The target was the cellobiose-specific IIB component of the PTS system from Thomasclavelia ramosa.

Target sequence: MDKIQQIIPKYKRKGFSKMKKIVLLWDTEIPSDFFVEKLIEESEKGSVKCEIQAYSIAEALENRIDADVVLLSPLICFEQIKIERLVRCPVDIIGIGAYALFDVKAILLKAFDAMRKKRI

Starting nanobody, numbered sequentially along the chain: QVQLQESGGGLVQAGGSLRLSCAASGRTSRIASYGWFRQAPGKEREFVAAIGVRSGRTKYVDSVKGRFTISRDNSKNTVYLEMNSLKPEDTAVYYCGATNWHSYYPHRVERYNYWGQGTQVTVSS

The predicted pose of the binder on its target:
Amino acid sequence: MDKIQQIIPKYKRKGFSKMKKIVLLWDTEIPSDFFVEKLIEESEKGSVKCEIQAYSIAEALENRIDADVVLLSPLICFEQIKIERLVRCPVDIIGIGAYALFDVKAILLKAFDAMRKKRI
Amino acid sequence: QVQLQESGGGLVQAGGSLRLSCAASGRTSRIASYGWFRQAPGKEREFVAAIGVRSGRTKYVDSVKGRFTISRDNSKNTVYLEMNSLKPEDTAVYYCGATNWHSYYPHRVERYNYWGQGTQVTVSS
């Protein structure tokens, strides 16, 4: 018997504002959880709350992507058109400098800029 | 398409120990973290502990720090909660949760996409 699913009031399901979903796509070498956690920490300095997944381009081609923005590693930039055909959100490419230095601020800015352009 | 099954609950005397297990099956490859939560009668589900799948980073609610340990066995897709020095106030149904998303809020119940059915832990005084 699943009493919890049955009893949760509607107001408890609205704990805080809706988070933006950022998906990062890499070739075969996906970023460590520590890098993704640094991105999450950096996002808390702004007003937009984020949740992040990172996975390979191979998985993206075989599964549905649920995101507000997709950022590609510069090493797979030639896949941009293919990914754009699979999603309804903006797709952009992480700059080679931000990628090489793991510049979490620059990467987040790229994501937010892409989302803003779509909305404007 | 993730199923979670808790086990290891039961009745124990105050000061005693229990080890809870959470077996994960289905599409587990994208799970970012697991969490343990608990719910006492008439109360809201509250955070106990969380563990990042690849990072191994852990977070605990203050009331269990030093007494409870969350851990994970990659080879078995199983998450554990070792509970030591149990107190009557630890009495609750314990739930395992999982999420595909990294977020700043691993302690928030609404961050978890998958849940087990729960296992009862009762600590008698």
């Amino acid at each position: 018997m699943d009493k919890i699913q049955q009893i949760i009031p509607k107001y408890k399901r609205k704990g805080f504002s809706k988070m933006k979903k950022i998906v990062l796509l890499w070739d075969t070498e996906i970023p460590s959880d520590f890098f993704v956690e640094k991105l999450i920490e950096e996002s808390e300095k702004g007003s937009v709350k984020c949740e992040i997944q990172a996975y390979s381009i191979a998985e993206a081609l075989e599964n549905r992507i649920d995101a507000d923005v997709v950022l590609l590693s510069p090493l797979i930039c030639f896949e941009q058109i293919k990914i754009e055909r699979l999603v309804r959100c903006p797709v952009d490419i992480i700059g080679i400098g931000a990628y090489a230095l793991f510049d979490v601020k620059a990467i987040l800015l790229k994501a937010f800029d892409a989302m803003r352009k779509k909305r404007i | 398409q993730v199923q979670l099954q808790e086990s290891g609950g039961g009745l124990v005397q105050a000061g005693g120990s229990l080890r809870l297990s959470c077996a994960a099956s289905g599409r587990t490859s994208r799970i970012a973290s697991y969490g343990w939560f608990r719910q006492a009668p008439g109360k809201e589900r509250e955070f106990v502990a969380a563990i990042g799948v690849r990072s191994g980073r852990t977070k605990y609610v203050d009331s269990v720090k030093g007494r409870f340990t969350i851990s994970r066995d990659n080879s078995k897709n199983t998450v554990y909660l070792e509970m030591n020095s149990l107190k009557p106030e630890d009495t609750a149904v314990y739930y395992c949760g999982a999420t595909n998303w990294h977020s700043y809020y691993p302690h928030r119940v609404e961050r978890y996409n998958y849940w087990g059915q729960g296992t009862q832990v009762t600590v008698s005084s």

All structures and effects on binding described here came from computed models of the complex, not from measurement.

The first variant carried methionine in place of Arg54 in CDR2. This arginine lay against the target's Ile30 and Asp33, formed a salt bridge with Asp33 and hydrogen-bonded to the backbone of Pro31. The variant underperformed the starting design, which served as the baseline, by a wide margin in silico. No reliable binding mode emerged, probably because methionine offers length without arginine's charge or hydrogen-bond donors.

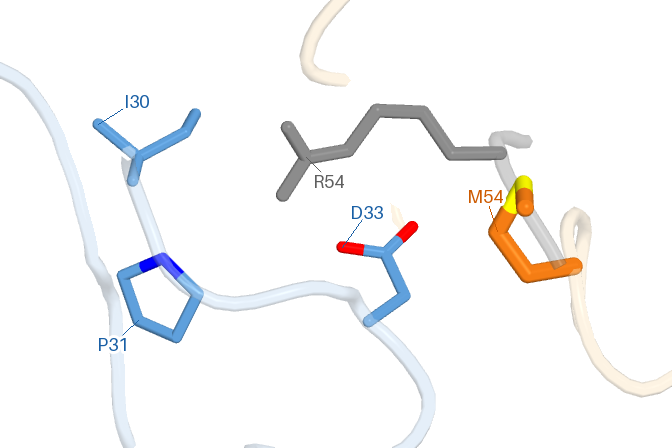
Methionine in place of Arg54 near the target's Ile30, Pro31 and Asp33, with the old side chain gray, the new one orange and target residues blue. Dashes in these pictures mark polar contacts in a single prediction; the text counts only contacts that most of the models share.

Tyrosine was next tried in place of His102, a CDR3 residue that hydrogen-bonded to the target's Asp33, touched Val36 and paired backbone to backbone with Ile52. Binding was predicted to be severely impaired. The complex could not be modelled with confidence, which suggested that the site depends on histidine's compact, polar ring.

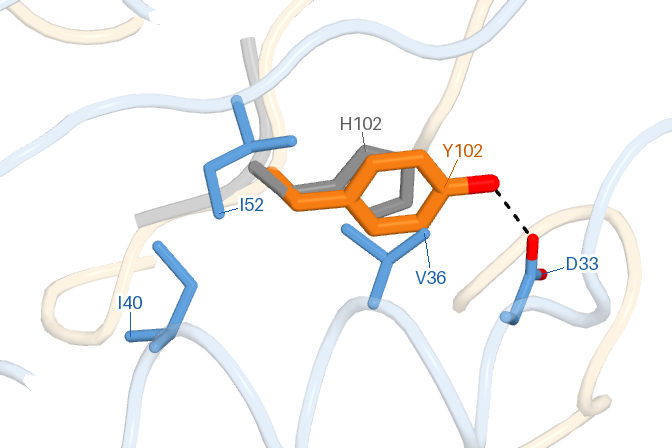
Tyrosine in place of His102, with the target's Asp33, Val36, Ile40 and Ile52.

Another variant had arginine in place of Gly52, a CDR2 residue without consistent target contact. It greatly underperformed in silico and found no dependable pose. Lost contacts could not explain this, although a bulky side chain may have crowded the loop.

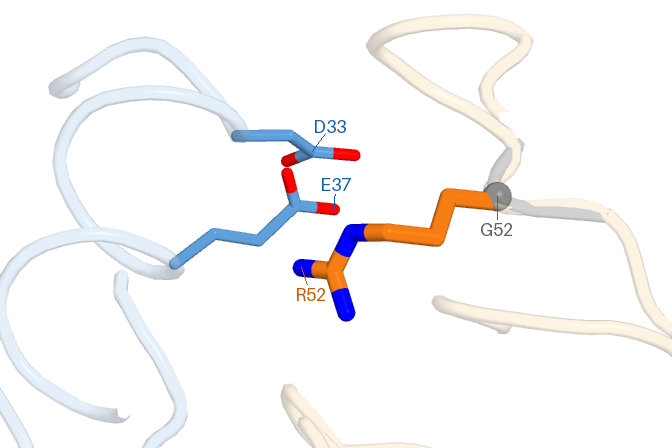
Arginine in place of Gly52, superposed on the baseline beside the target's Asp33 and Glu37.

In CDR1, alanine was put in place of Arg30, which rested on the target's Tyr55 and formed a salt bridge with Glu59. The substitution was predicted to impair binding heavily, leaving the nanobody's placement uncertain. A methyl group presumably could neither cover the tyrosine nor complement the acid.

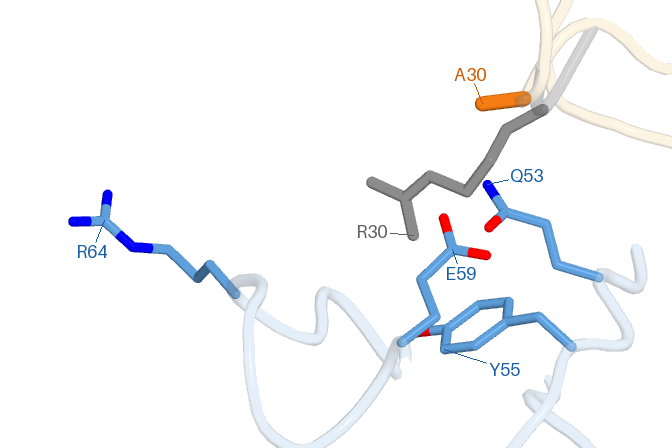
Alanine in place of Arg30, superposed on the baseline near the target's Gln53, Tyr55, Glu59 and Arg64.

Glutamate in place of Arg108 reversed the charge of a CDR3 residue that leaned on the target's Phe16. This variant far outperformed the baseline in silico and replaced it. Glu108 formed a salt bridge with the target's Lys49, and the binder's Asn100 gained contact with Gln53, while its Tyr105 and Glu110 left Phe16. Pairing with the lysine, which an arginine would tend to repel, seemed to be worth more than the packing on Phe16.

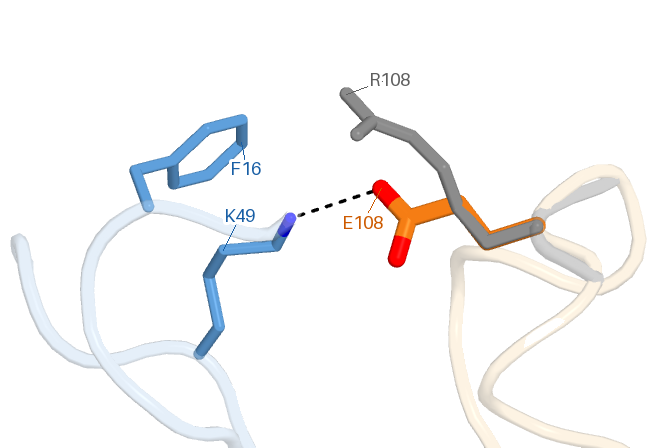
Glutamate in place of Arg108, with both designs superposed beside the target's Phe16 and Lys49.

With Glu108 retained, tryptophan was tried in place of Arg30, which now touched only the target's Tyr55. Predicted binding was impaired. The indole contacted Tyr55, Glu59 and Asn63, so broader packing was not sufficient. Together with the alanine result, this suggested a preference for a long, positive side chain near Glu59, even without a steady salt bridge.

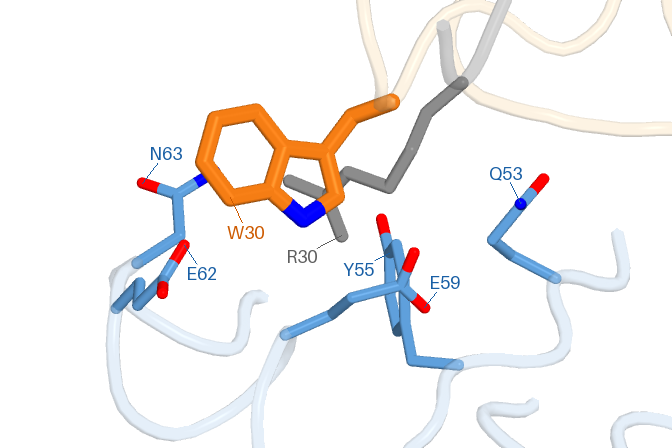
Tryptophan in place of Arg30, with the target's Gln53, Tyr55, Glu59, Glu62 and Asn63.

Leucine was then put in place of Asn100, the CDR3 residue lying against the target's Gln53. The variant performed on a par with the baseline in silico and was not kept. Leucine only grazed Gln53, implying that this side-chain contact contributed little.

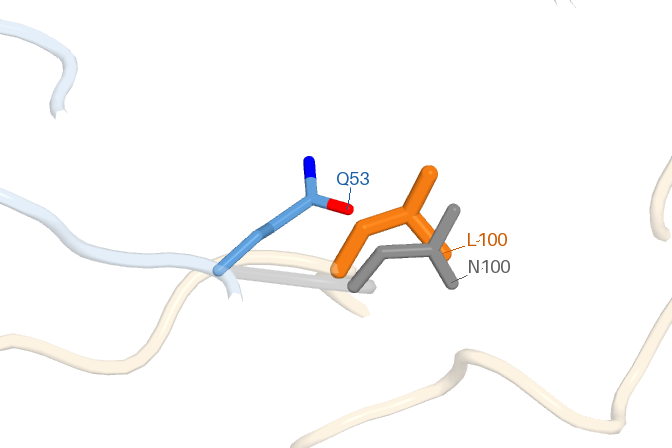
Leucine in place of Asn100, with the target's Gln53.

A further variant carried tyrosine in place of Arg54, which at this stage lay against the target's Asp33 and formed a salt bridge with it. It underperformed in silico. Tyrosine kept the packing but lost the ion pair, and the nanobody shifted: its His102 gained hydrogen bonds to the target's Asp33 and Glu37, while its Tyr105 stopped packing against Glu44. As with methionine, the missing positive charge was a likely cause.

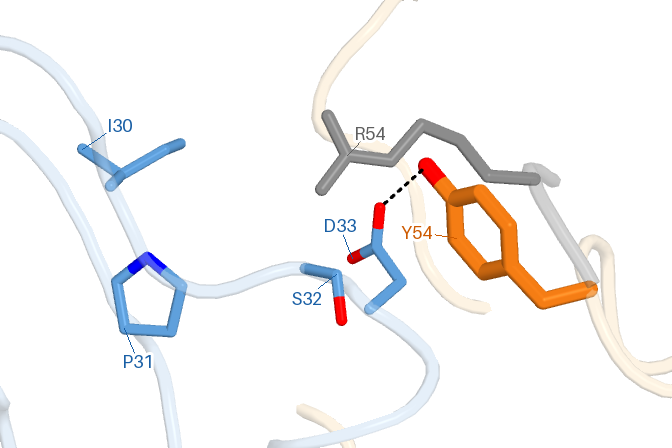
Tyrosine in place of Arg54, with the target's Ile30, Pro31, Ser32 and Asp33.

Lysine was introduced in place of Arg111, a CDR3 residue that touched the target's Met19 and formed a salt bridge with Glu51. A large impairment of binding was predicted, and no trustworthy pose was obtained. Since the charge was preserved, the site probably required the reach and flat hydrogen-bonding group of arginine.

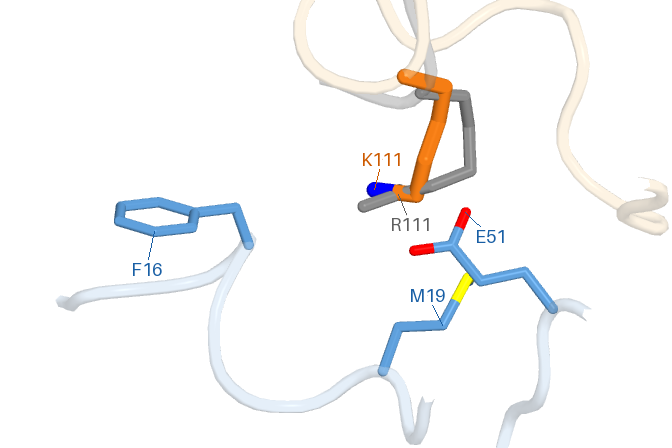
Lysine in place of Arg111, with the target's Phe16, Met19 and Glu51.

Aspartate was tested in place of Ser103, a CDR3 residue in contact with the target's Glu51. The substitution was predicted to improve binding, and this variant, carrying Asp103 and Glu108, became the baseline. Asp103 itself made no lasting target contact, but the pose moved. In CDR1, Ser29 gained a hydrogen bond to the target's Glu62, while Arg30 bonded through its backbone to Tyr55 and met Asn63. The binder's Arg54 left Asp33, and its Asn100 left Gln53. The benefit therefore appeared indirect, perhaps because repulsion from Glu51 favored a different seating of the loops.

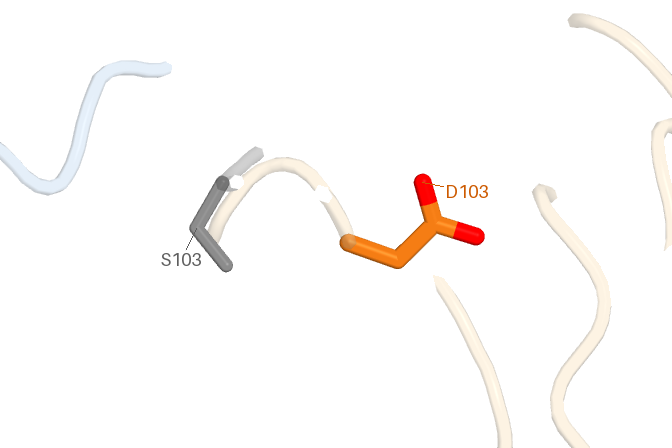
Aspartate in place of Ser103, with both designs superposed and no target residue near enough to draw.

Histidine was next put in place of Arg54, which in the shifted pose touched the target's Ile30, hydrogen-bonded to the backbone of Ala54 and formed a salt bridge with Glu59. The variant underperformed drastically in silico, with no well-defined binding mode. Short and mostly neutral, histidine probably could not reach or pair with the acid, consistent with the earlier losses at this position.

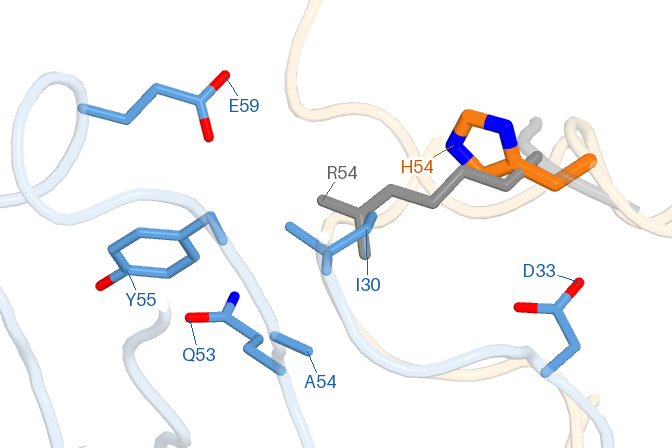
Histidine in place of Arg54, with the target's Ile30, Asp33, Gln53, Ala54, Tyr55 and Glu59.

Lysine was tried in place of His102, by then nestled against the target's Asp33, Val36, Glu37 and Ile40 and hydrogen-bonded to the backbones of Asp33 and Ile52. Predicted binding suffered greatly, and the pose was unresolved. Neither this flexible cation nor the larger tyrosine had replaced histidine, pointing to a close fit of shape and hydrogen bonding despite the acids nearby.

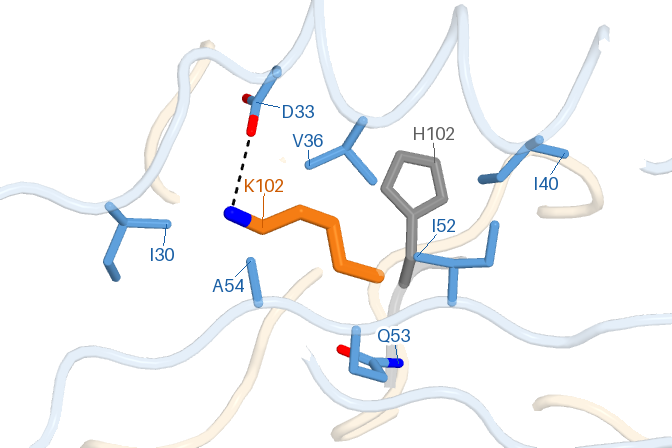
Lysine in place of His102, with the target's Ile30, Asp33, Val36, Ile40, Ile52, Gln53 and Ala54.

Isoleucine in place of Arg111 altered the residue that packed against the target's Met19 and Glu51 and paired with the latter's charge. In silico, the variant underperformed markedly and could not be docked convincingly. Isoleucine might have suited the methionine but could form no salt bridge; like lysine, it lacked the guanidinium group that Glu51 apparently favored.

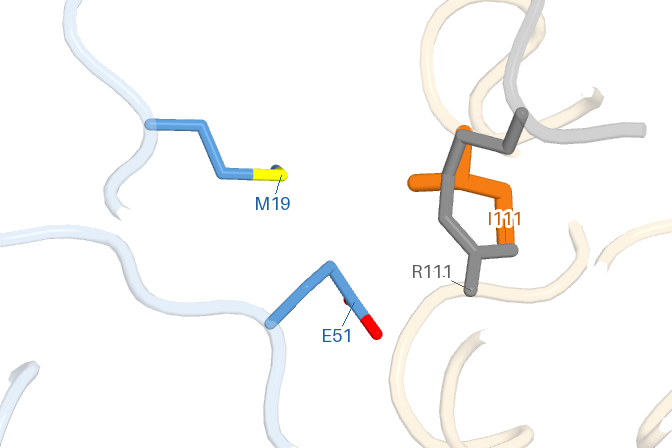
Isoleucine in place of Arg111, with the target's Met19 and Glu51.

Valine was put in place of Tyr104, whose ring extended from CDR3 along the target's helical Glu37, Ile40, Glu41 and Glu44 and whose polar contact was a hydrogen bond to Glu44. This was predicted to impair binding sharply, and no credible pose resulted. Valine was probably too short to span the helix face, and it had no hydroxyl.

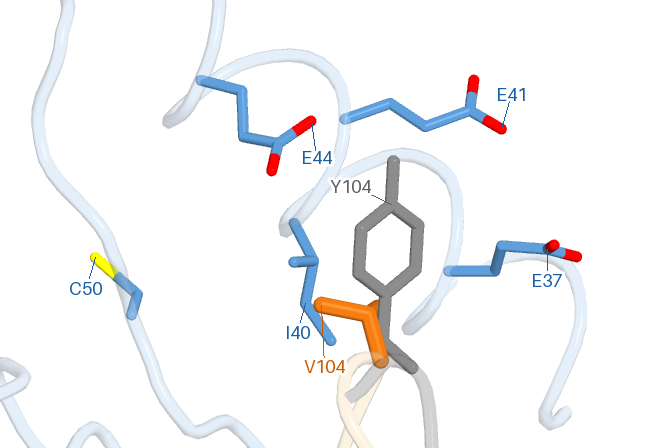
Valine in place of Tyr104, superposed on the baseline beside the target's Glu37, Ile40, Glu41, Glu44 and Cys50.

Alanine was also tested in place of Tyr104, at the same helix contact. It too fell far below the baseline in silico, without a settled pose. Both small side chains removed the ring and hydroxyl together, so the roles of packing and hydrogen bonding could not be separated.

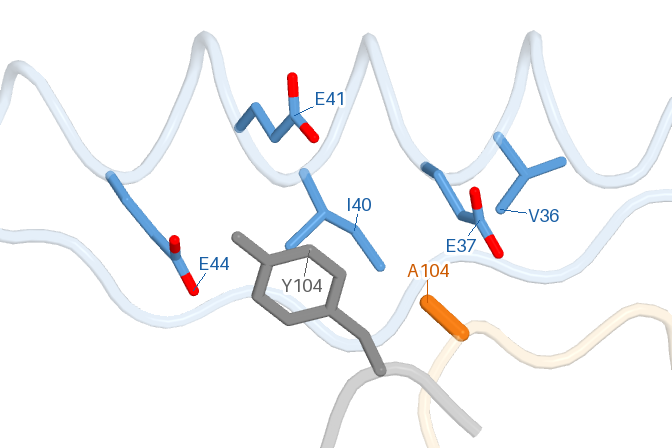
Alanine in place of Tyr104, with the target's Val36, Glu37, Ile40, Glu41 and Glu44.

The best design overall thus carried aspartate in place of Ser103 and glutamate in place of Arg108. It far outperformed the starting nanobody in silico, although its interface was predicted with only moderate confidence.

Its sequence was: QVQLQESGGGLVQAGGSLRLSCAASGRTSRIASYGWFRQAPGKEREFVAAIGVRSGRTKYVDSVKGRFTISRDNSKNTVYLEMNSLKPEDTAVYYCGATNWHDYYPHEVERYNYWGQGTQVTVSS

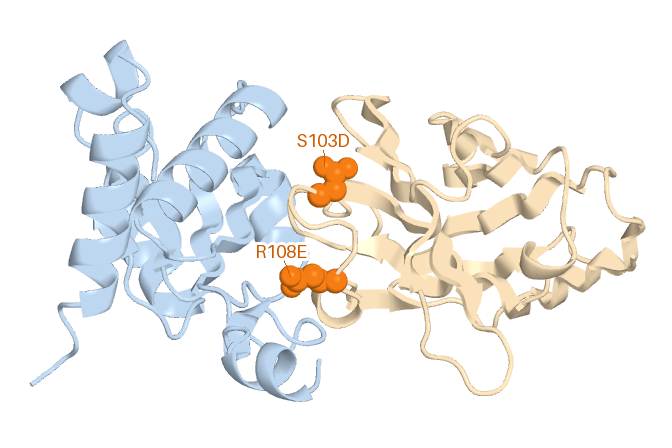
The final complex, with the target pale blue, the binder pale orange and the side chains that differ from the start as orange spheres.

Overall, the predictions favored a binder that matched this largely acidic surface site by site. They favored arginine at binder positions 30 and 54, near the target's Tyr55 and Glu59, and at 111, facing Glu51. They also favored compact, polar His102 between the target's helix and strand, and large, aromatic Tyr104 along the helix. The binder's Trp101 on the strands, Tyr105 near Glu44 and Arg57 opposite Glu37 also lay in the interface but were never varied. Negative charge was preferred at binder position 108, opposite Lys49, and at 103, where it seemed to act through the pose, while position 100 tolerated leucine without gain. The models argued against replacing Arg30, Arg54, Arg111 or His102, even with similar residues, and against shrinking Tyr104 or putting a bulky side chain at Gly52.